User: The target is a DUF1878 family protein: MVNTLESLTEPLIRIRLELLYTELLECHPEYNQLSAETDQYFKTLRDALPDQLQHTVFLYEDAQFSLQSILERSIYIQGFKDALQLFSELQNSSI

The starting binder is a nanobody: EVQLVESGGGVVQPGGSLRLSCVASRIGFSVFYVAWYRQTPGNQRDWLATIAGGDFSYYADSVKGRFTVSRDNAKNTVYLQMNSLRPEDTALYYCRDLRLQYWGQGTLVTVSS

Co-folded model of the target and the binder:
């Protein structure tokens, strides 16, 4: 059987991430500030690099986004599994 | 599900210009960290340009000075302005959302006499 949990959760994960990124931009001033600072620091570093390193800058940034994407999906699925385990343990507990 | 939609491809003479657009199909999804690629048959997709946060963009050597990436936040659209086009720029052009790893279906650019 193909990994059914991953197949069922992939559409939900994508929608959830879209909503969370939107919420961070609108509702988290600290996230917005750090994001803007990081972008400016990265720009400063890139402006100082020789032109022949521009492809390397792309590779670095692309790899960072790819790693983040893998982690986000892994965390979501693990959080779902942890919630199921917790719910199961709470149902077995006396009040 | 979000899909990215490229548009603006077509046939143009050498030395001409085209502007490609990249927009998300879903209202509310921001096209904010976007990279442009192109692909010829039998080859891997080649990176061309990236626009990152803070209006900052950077380019592959093969297109630097001829291509410009820009963003219109009001229209939630990223553009690739292509000037001084050459026959070797003929390819299928894609945009990609870097945060969520979405690809578009591509728009064909043909540079020929």
């Amino acid at each position: 059987m193909v990994n059914t949990l991953e197949s069922l959760t992939e559409p939900l994960i994508r929608i959830r991430l879209e909503l969370l990124y939107t919420e961070l931009l609108e509702c988290h001033p600290e996230y917005n500030q750090l994001s803007a600072e990081t972008d400016q620091y990265f720009k400063t570093l890139r402006d100082a690099l020789p032109d022949q390193l521009q492809h390397t800058v792309f590779l670095y940034e692309d790899a960072q986004f790819s790693l983040q994407s893998i982690l986000e999906r892994s965390i979501y699925i693990q959080g779902f599994k942890d919630a199921l385990q917790l719910f199961s343990e709470l149902q077995n507990s006396s009040i | 599900e979000v899909q990215l939609v490229e548009s603006g491809g077509g046939v143009v003479q050498p030395g001409g210009s085209l502007r490609l657009s990249c927009v998300a199909s879903r209202i509310g999804f921001s096209v904010f960290y976007v990279a442009w690629y192109r692909q010829t048959p039998g080859n891997q997709r080649d990176w061309l340009a990236t626009i990152a946060g803070g209006d900052f963009s950077y380019y592959a050597d093969s297109v630097k000075g001829r291509f410009t990436v820009s963003r219109d936040n009001a229209k939630n659209t990223v553009y690739l302005q292509m000037n001084s086009l050459r026959p070797e720029d003929t390819a299928l052009y894609y945009c990609r959302d870097l945060r969520l790893q979405y690809w578009g279906q591509g728009t064909l650019v043909t540079v020929s006499s």

How does it sit on the target?

Advisor: Every contact and outcome here rests on computed structures, with nothing measured. Positions are numbered sequentially along each chain, not by an antibody scheme.

The nanobody lies against a helical surface. Its framework residues Y37 and W47 meet target F58, as does Y58 in CDR2. Y33 in CDR1 joins L98 and R99 in CDR3 around target F65, while binder F29, L100 and Y102 gather at target E18. Binder R26, K64 and R96 form salt bridges with target E18, D51 and D62, respectively.

User: What does Y to V at position 58 do?

Advisor: This CDR2 tyrosine rests against target R46, V57, F58 and E61 and hydrogen-bonds to E61. The variant comes out far behind the starting design in the prediction. It has no reliable placement on the target, perhaps because valine is too short to span those residues and cannot make the hydrogen bond.

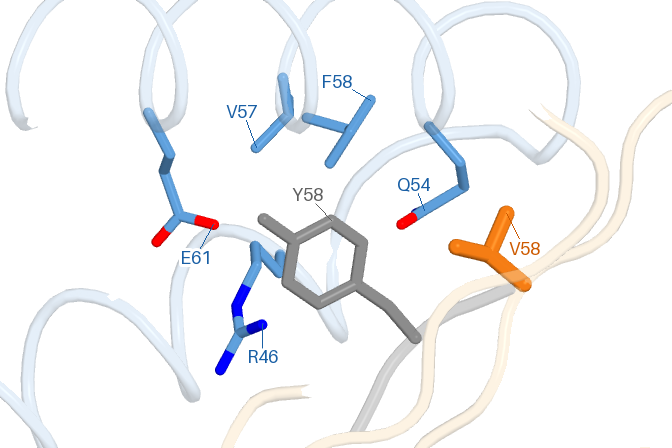
Y to V at position 58, with the old side chain gray, the new one orange and target residues, including R46, F58 and E61, blue. These views use one predicted model apiece and draw its polar contacts as dashes; a bond that most other predictions lack is treated as absent in the text.

User: And Y to F at position 58?

Advisor: This keeps the ring and removes the hydroxyl that bonds to target E61. It is predicted to diminish binding sharply, and no dependable pose emerges. That suggests the hydroxyl matters and aromatic packing alone is insufficient.

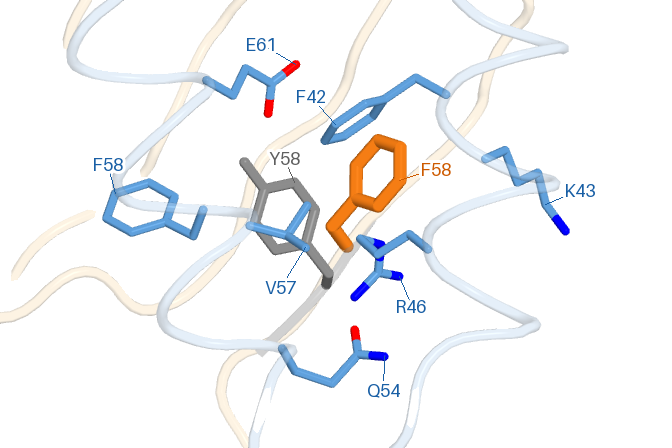
Y to F at position 58, near target R46, V57, F58 and E61.

User: What about L to R at position 98?

Advisor: L98 in CDR3 lies against target F65. The variant is far inferior to the starting design by the score. Its contacts are uncertain, but a long, charged side chain probably suits that nonpolar ring less well than compact leucine.

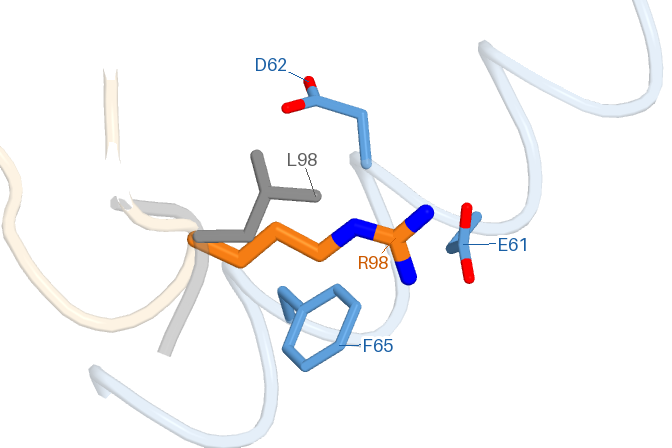
L to R at position 98, overlaid on the earlier pose beside target E61, D62 and F65.

User: How does Y to R at position 58 fare?

Advisor: It replaces the tyrosine spanning target R46, V57, F58 and E61, and is predicted to destabilize the complex severely. No clear arrangement results. Arginine could in principle pair with target E61, but it lacks the aromatic ring and may be repelled by target R46.

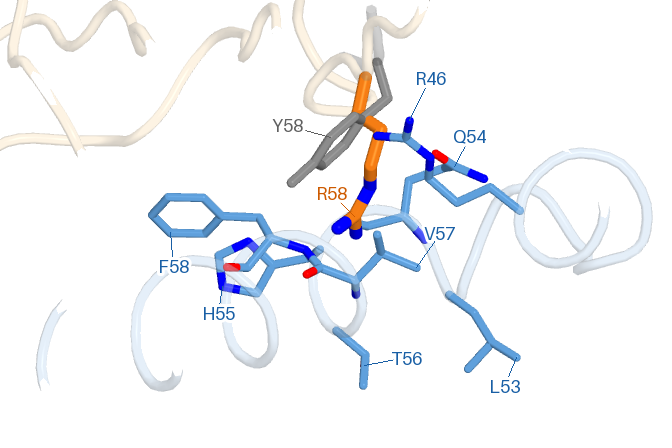
Y to R at position 58, overlaid on the earlier pose near target R46, V57 and F58.

User: What happens with R to N at position 99?

Advisor: R99 in CDR3 lies along target Y21 and F65. This variant falls far behind in the prediction, so the starting design remains the best design so far. Its placement is unresolved; asparagine is plausibly too short to cover both rings.

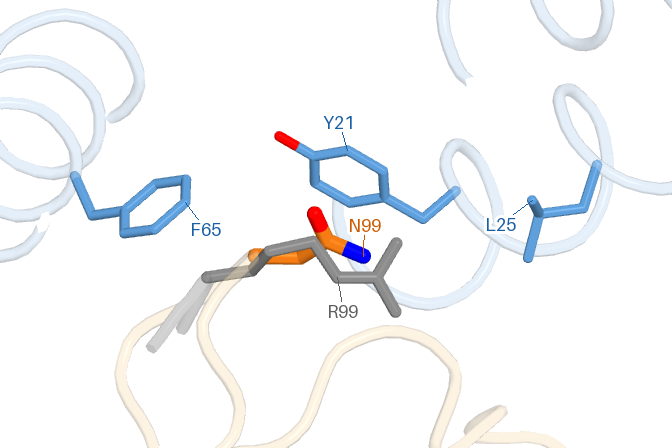
R to N at position 99, with target Y21, L25 and F65.

User: And S to T at position 57?

Advisor: S57 in CDR2 makes no consistent contact with the target. The variant is superior by the score and becomes the best design so far, so T57 is carried forward.

Threonine makes no consistent contact either. Elsewhere, binder W47 gains packing with target H55 and binder F56 with target Q40, while binder L100 loses its backbone hydrogen bond to target R14. The branched side chain may steady the backbone between binder F56 and Y58, but the contacts do not directly explain the result.

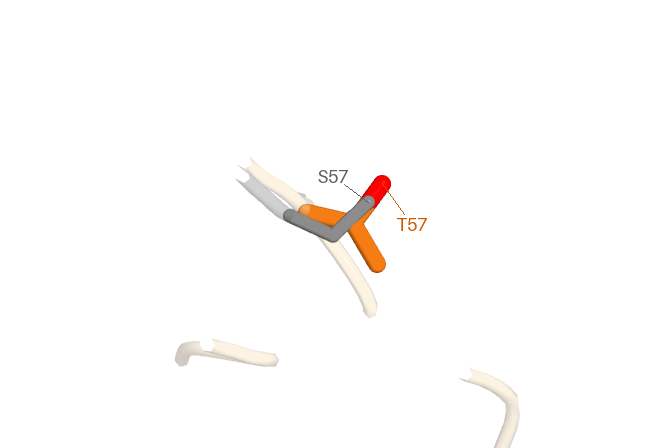
S to T at position 57, with no target residue close enough to draw.

User: On that background, what does F to I at position 56 do?

Advisor: F56 in CDR2 now covers target D39, Q40 and K43. The mutation is predicted to diminish binding relative to the T57 design. Isoleucine keeps target D39 and K43 but misses Q40, and binder Y58 loses contact with target V57. A broad ring seems to cover this stretch of helix better.

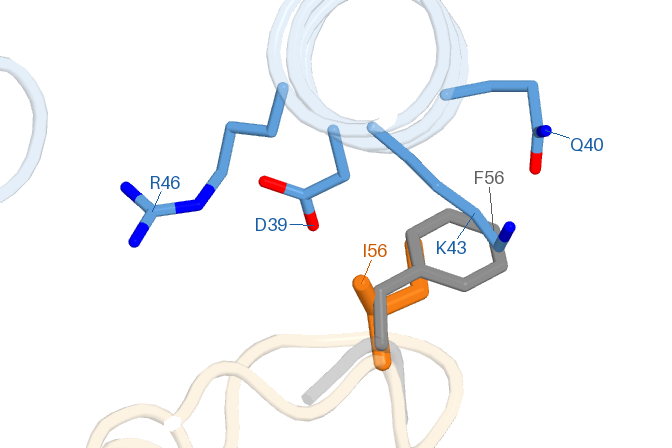
F to I at position 56, against target D39, Q40, K43 and R46.

User: What about G to E at position 53?

Advisor: G53 in CDR2 only grazes target D39. By the score, the variant is far inferior to the best design so far, and it finds no convincing pose. Glutamate may crowd a tight spot while bringing negative charge toward that aspartate.

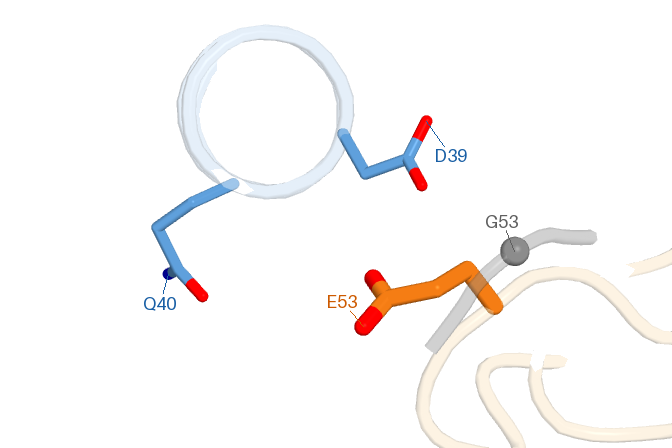
G to E at position 53, beside target D39 and Q40.

User: And L to P at position 98?

Advisor: This removes the leucine resting on target F65. It is predicted to destabilize the complex greatly, leaving the new contacts unclear. Proline has less reach and restricts the backbone, which could distort CDR3.

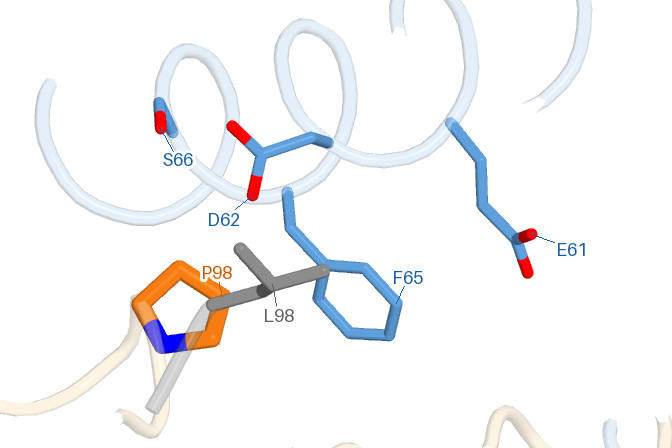
L to P at position 98, near target D62, F65 and S66.

User: How does Q to D at position 101 compare?

Advisor: In the best design so far, Q101 in CDR3 hydrogen-bonds to target S66 and touches S69. The variant lands far behind in the prediction, without a trustworthy placement. Aspartate is shorter, charged and lacks the amide donor, so it may engage those serines poorly.

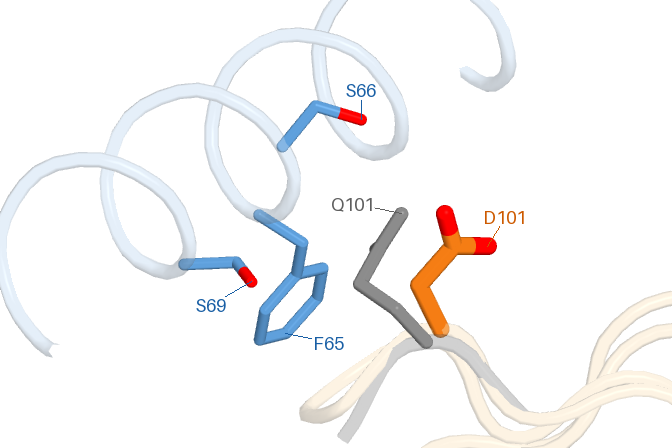
Q to D at position 101, overlaid on the earlier pose by target F65, S66 and S69.

User: What does Y to M at position 33 do?

Advisor: Y33 in CDR1 hydrogen-bonds to target D39 and leans on target F65. The mutation is predicted to diminish binding greatly. The pose is uncertain, but methionine offers neither a ring nor a hydroxyl, and either loss could matter.

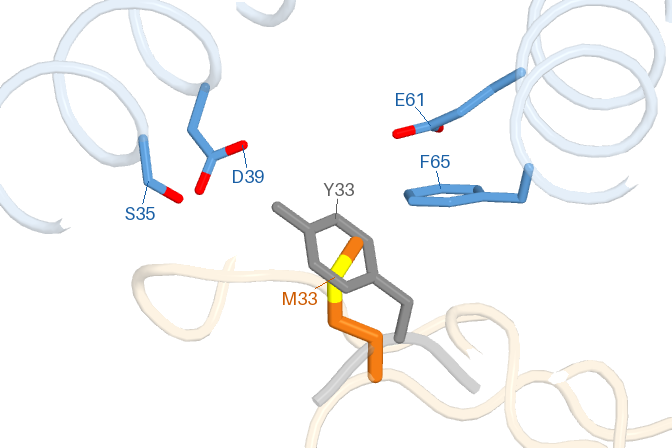
Y to M at position 33, with target D39, E61 and F65.

User: And Y to K at position 58?

Advisor: With T57 in place, the tyrosine still meets target R46, V57 and F58 and bonds to E61. The lysine variant is far inferior by the score and has no well-defined pose. As with arginine, a flexible positive side chain apparently cannot replace a ring tipped with a hydroxyl.

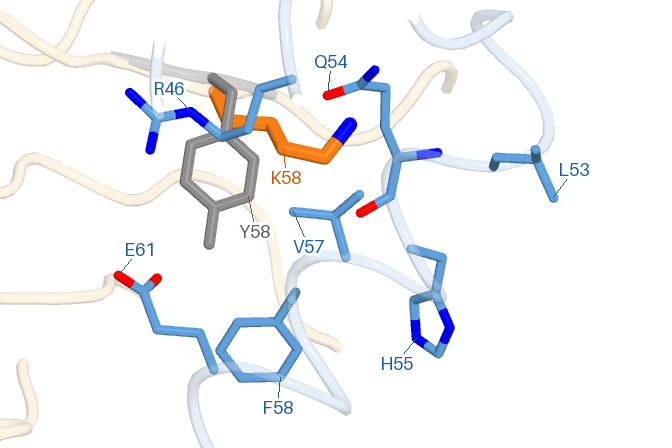
Y to K at position 58, overlaid on the earlier pose near target R46, F58 and E61.

User: What about Y to L at position 33?

Advisor: Leucine replaces the tyrosine linking target D39 and F65. The variant comes out far behind in the prediction, and its contacts cannot be assigned. Together with methionine, it suggests that nonpolar bulk alone is not enough here.

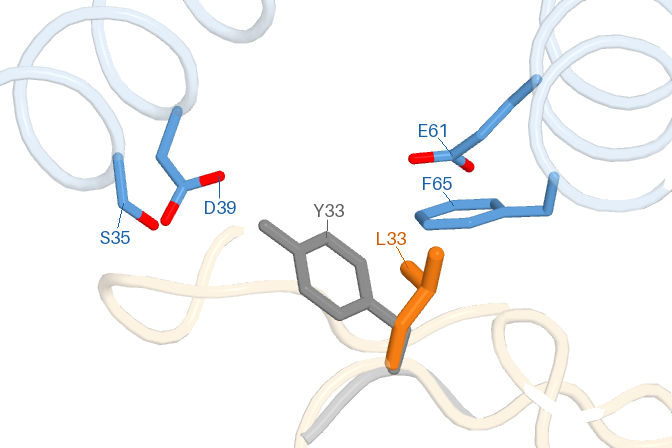
Y to L at position 33, overlaid on the earlier pose beside target D39 and F65.

User: How does L to F at position 98 fare?

Advisor: The side chain against target F65 stays nonpolar but grows. This is predicted to destabilize the complex severely, and no reliable arrangement appears. Given the arginine and proline results too, the site probably selects for leucine's size and shape.

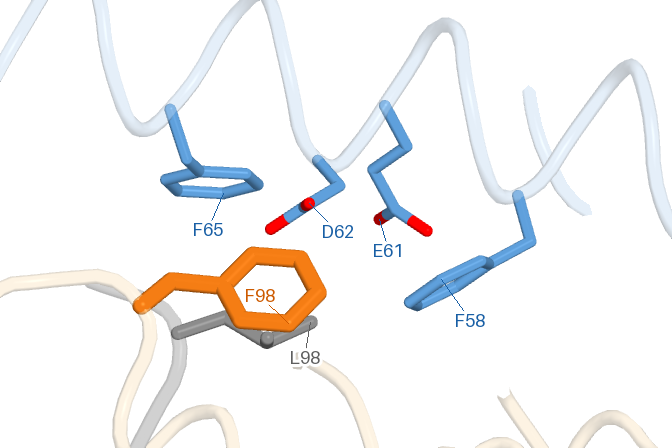
L to F at position 98, among target F58, E61, D62 and F65.

User: And G to N at position 53?

Advisor: A neutral side chain is added where glycine just brushes target D39. The variant is far inferior by the score, with its placement unresolved. Charge alone therefore seems an unlikely explanation at this position; the loop may need glycine's small size or backbone freedom.

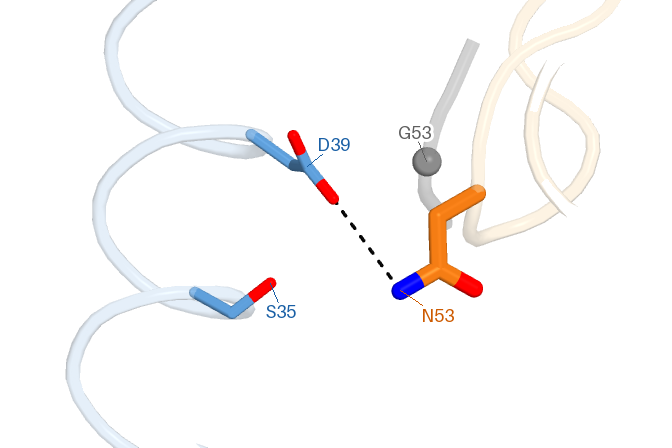
G to N at position 53, near target S35 and D39.

User: What happens with Q to Y at position 101?

Advisor: The glutamine beside target S66 and S69 gives way to a large ring. The mutation is predicted to diminish binding steeply relative to the T57 design. No contacts can be trusted, though tyrosine may be too bulky and rigid where a slender amide fits.

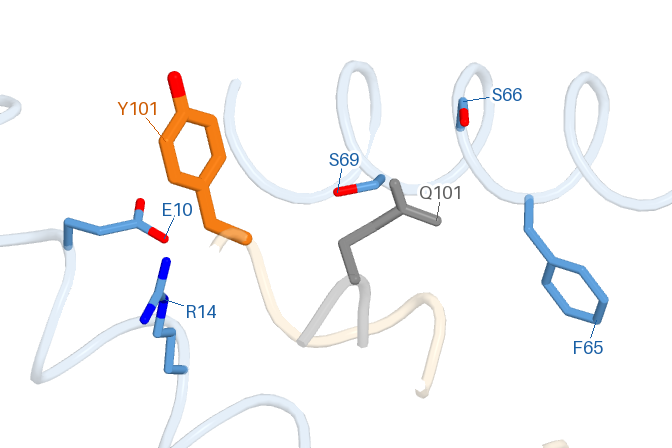
Q to Y at position 101, overlaid on the earlier pose near target R14, S66 and S69.

User: What about L to F at position 100?

Advisor: L100 in CDR3 nestles against target L17, E18 and Y21. The mutation is predicted to boost binding, making this the best design so far.

F100 keeps those partners and restores the backbone hydrogen bond to target R14. Binder G54 gains a backbone hydrogen bond to target D39, binder R99 gains a salt bridge with target E72, and binder Q101 shifts its hydrogen bond from target S66 to S69. Binder R26 loses contact with target I15, and binder Y33 loses its bond to target D39. The larger ring may fill the patch more fully and reseat nearby loops.

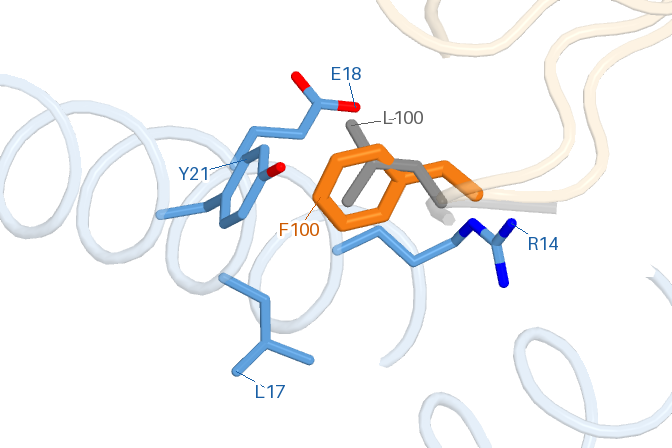
L to F at position 100, against target R14, L17, E18 and Y21.

User: Which design is best overall?

Advisor: It combines S to T at position 57 with L to F at position 100: EVQLVESGGGVVQPGGSLRLSCVASRIGFSVFYVAWYRQTPGNQRDWLATIAGGDFTYYADSVKGRFTVSRDNAKNTVYLQMNSLRPEDTALYYCRDLRFQYWGQGTLVTVSS

It comes out far ahead of the starting design in the prediction, although confidence in its modelled interface is only moderate.

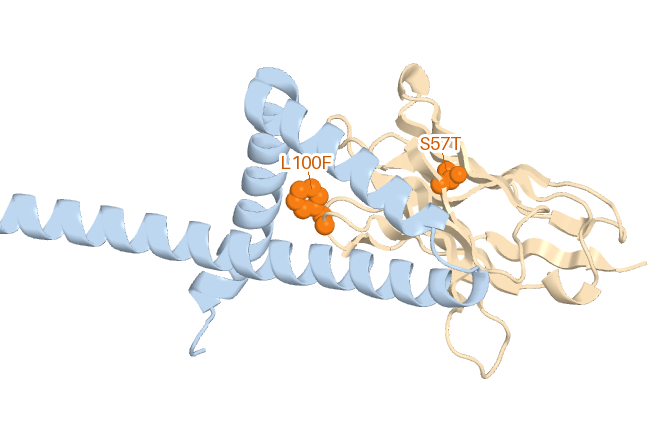
The final complex, with the target pale blue, the binder pale orange and the changed side chains as orange spheres.

User: What does this target want from a binder?

Advisor: The predictions favor covering the target's aromatic residues. Binder Y37, W47, Y58 and L98 surround target F58; binder Y33, L98 and R99 cover target F65; and binder F32, R99 and F100 meet target Y21. Salt bridges to target E18, D51, D62 and E72 accompany that packing.

On the binder, they favor tyrosine at 58, with its hydroxyl reaching target E61, and at 33, where the final hydrogen bond goes to target Y21. They also prefer phenylalanine at 56 and 100, leucine at 98, long arginine at 99, glutamine at 101 and threonine at 57, despite its lack of steady contact.

They argue against adding a side chain at 53, removing the ring at 33, 56 or 58, shortening 99, or changing size or charge at 98 and 101. Even conservative mutations deserve caution, since losing one hydroxyl at 58 carries a large predicted cost.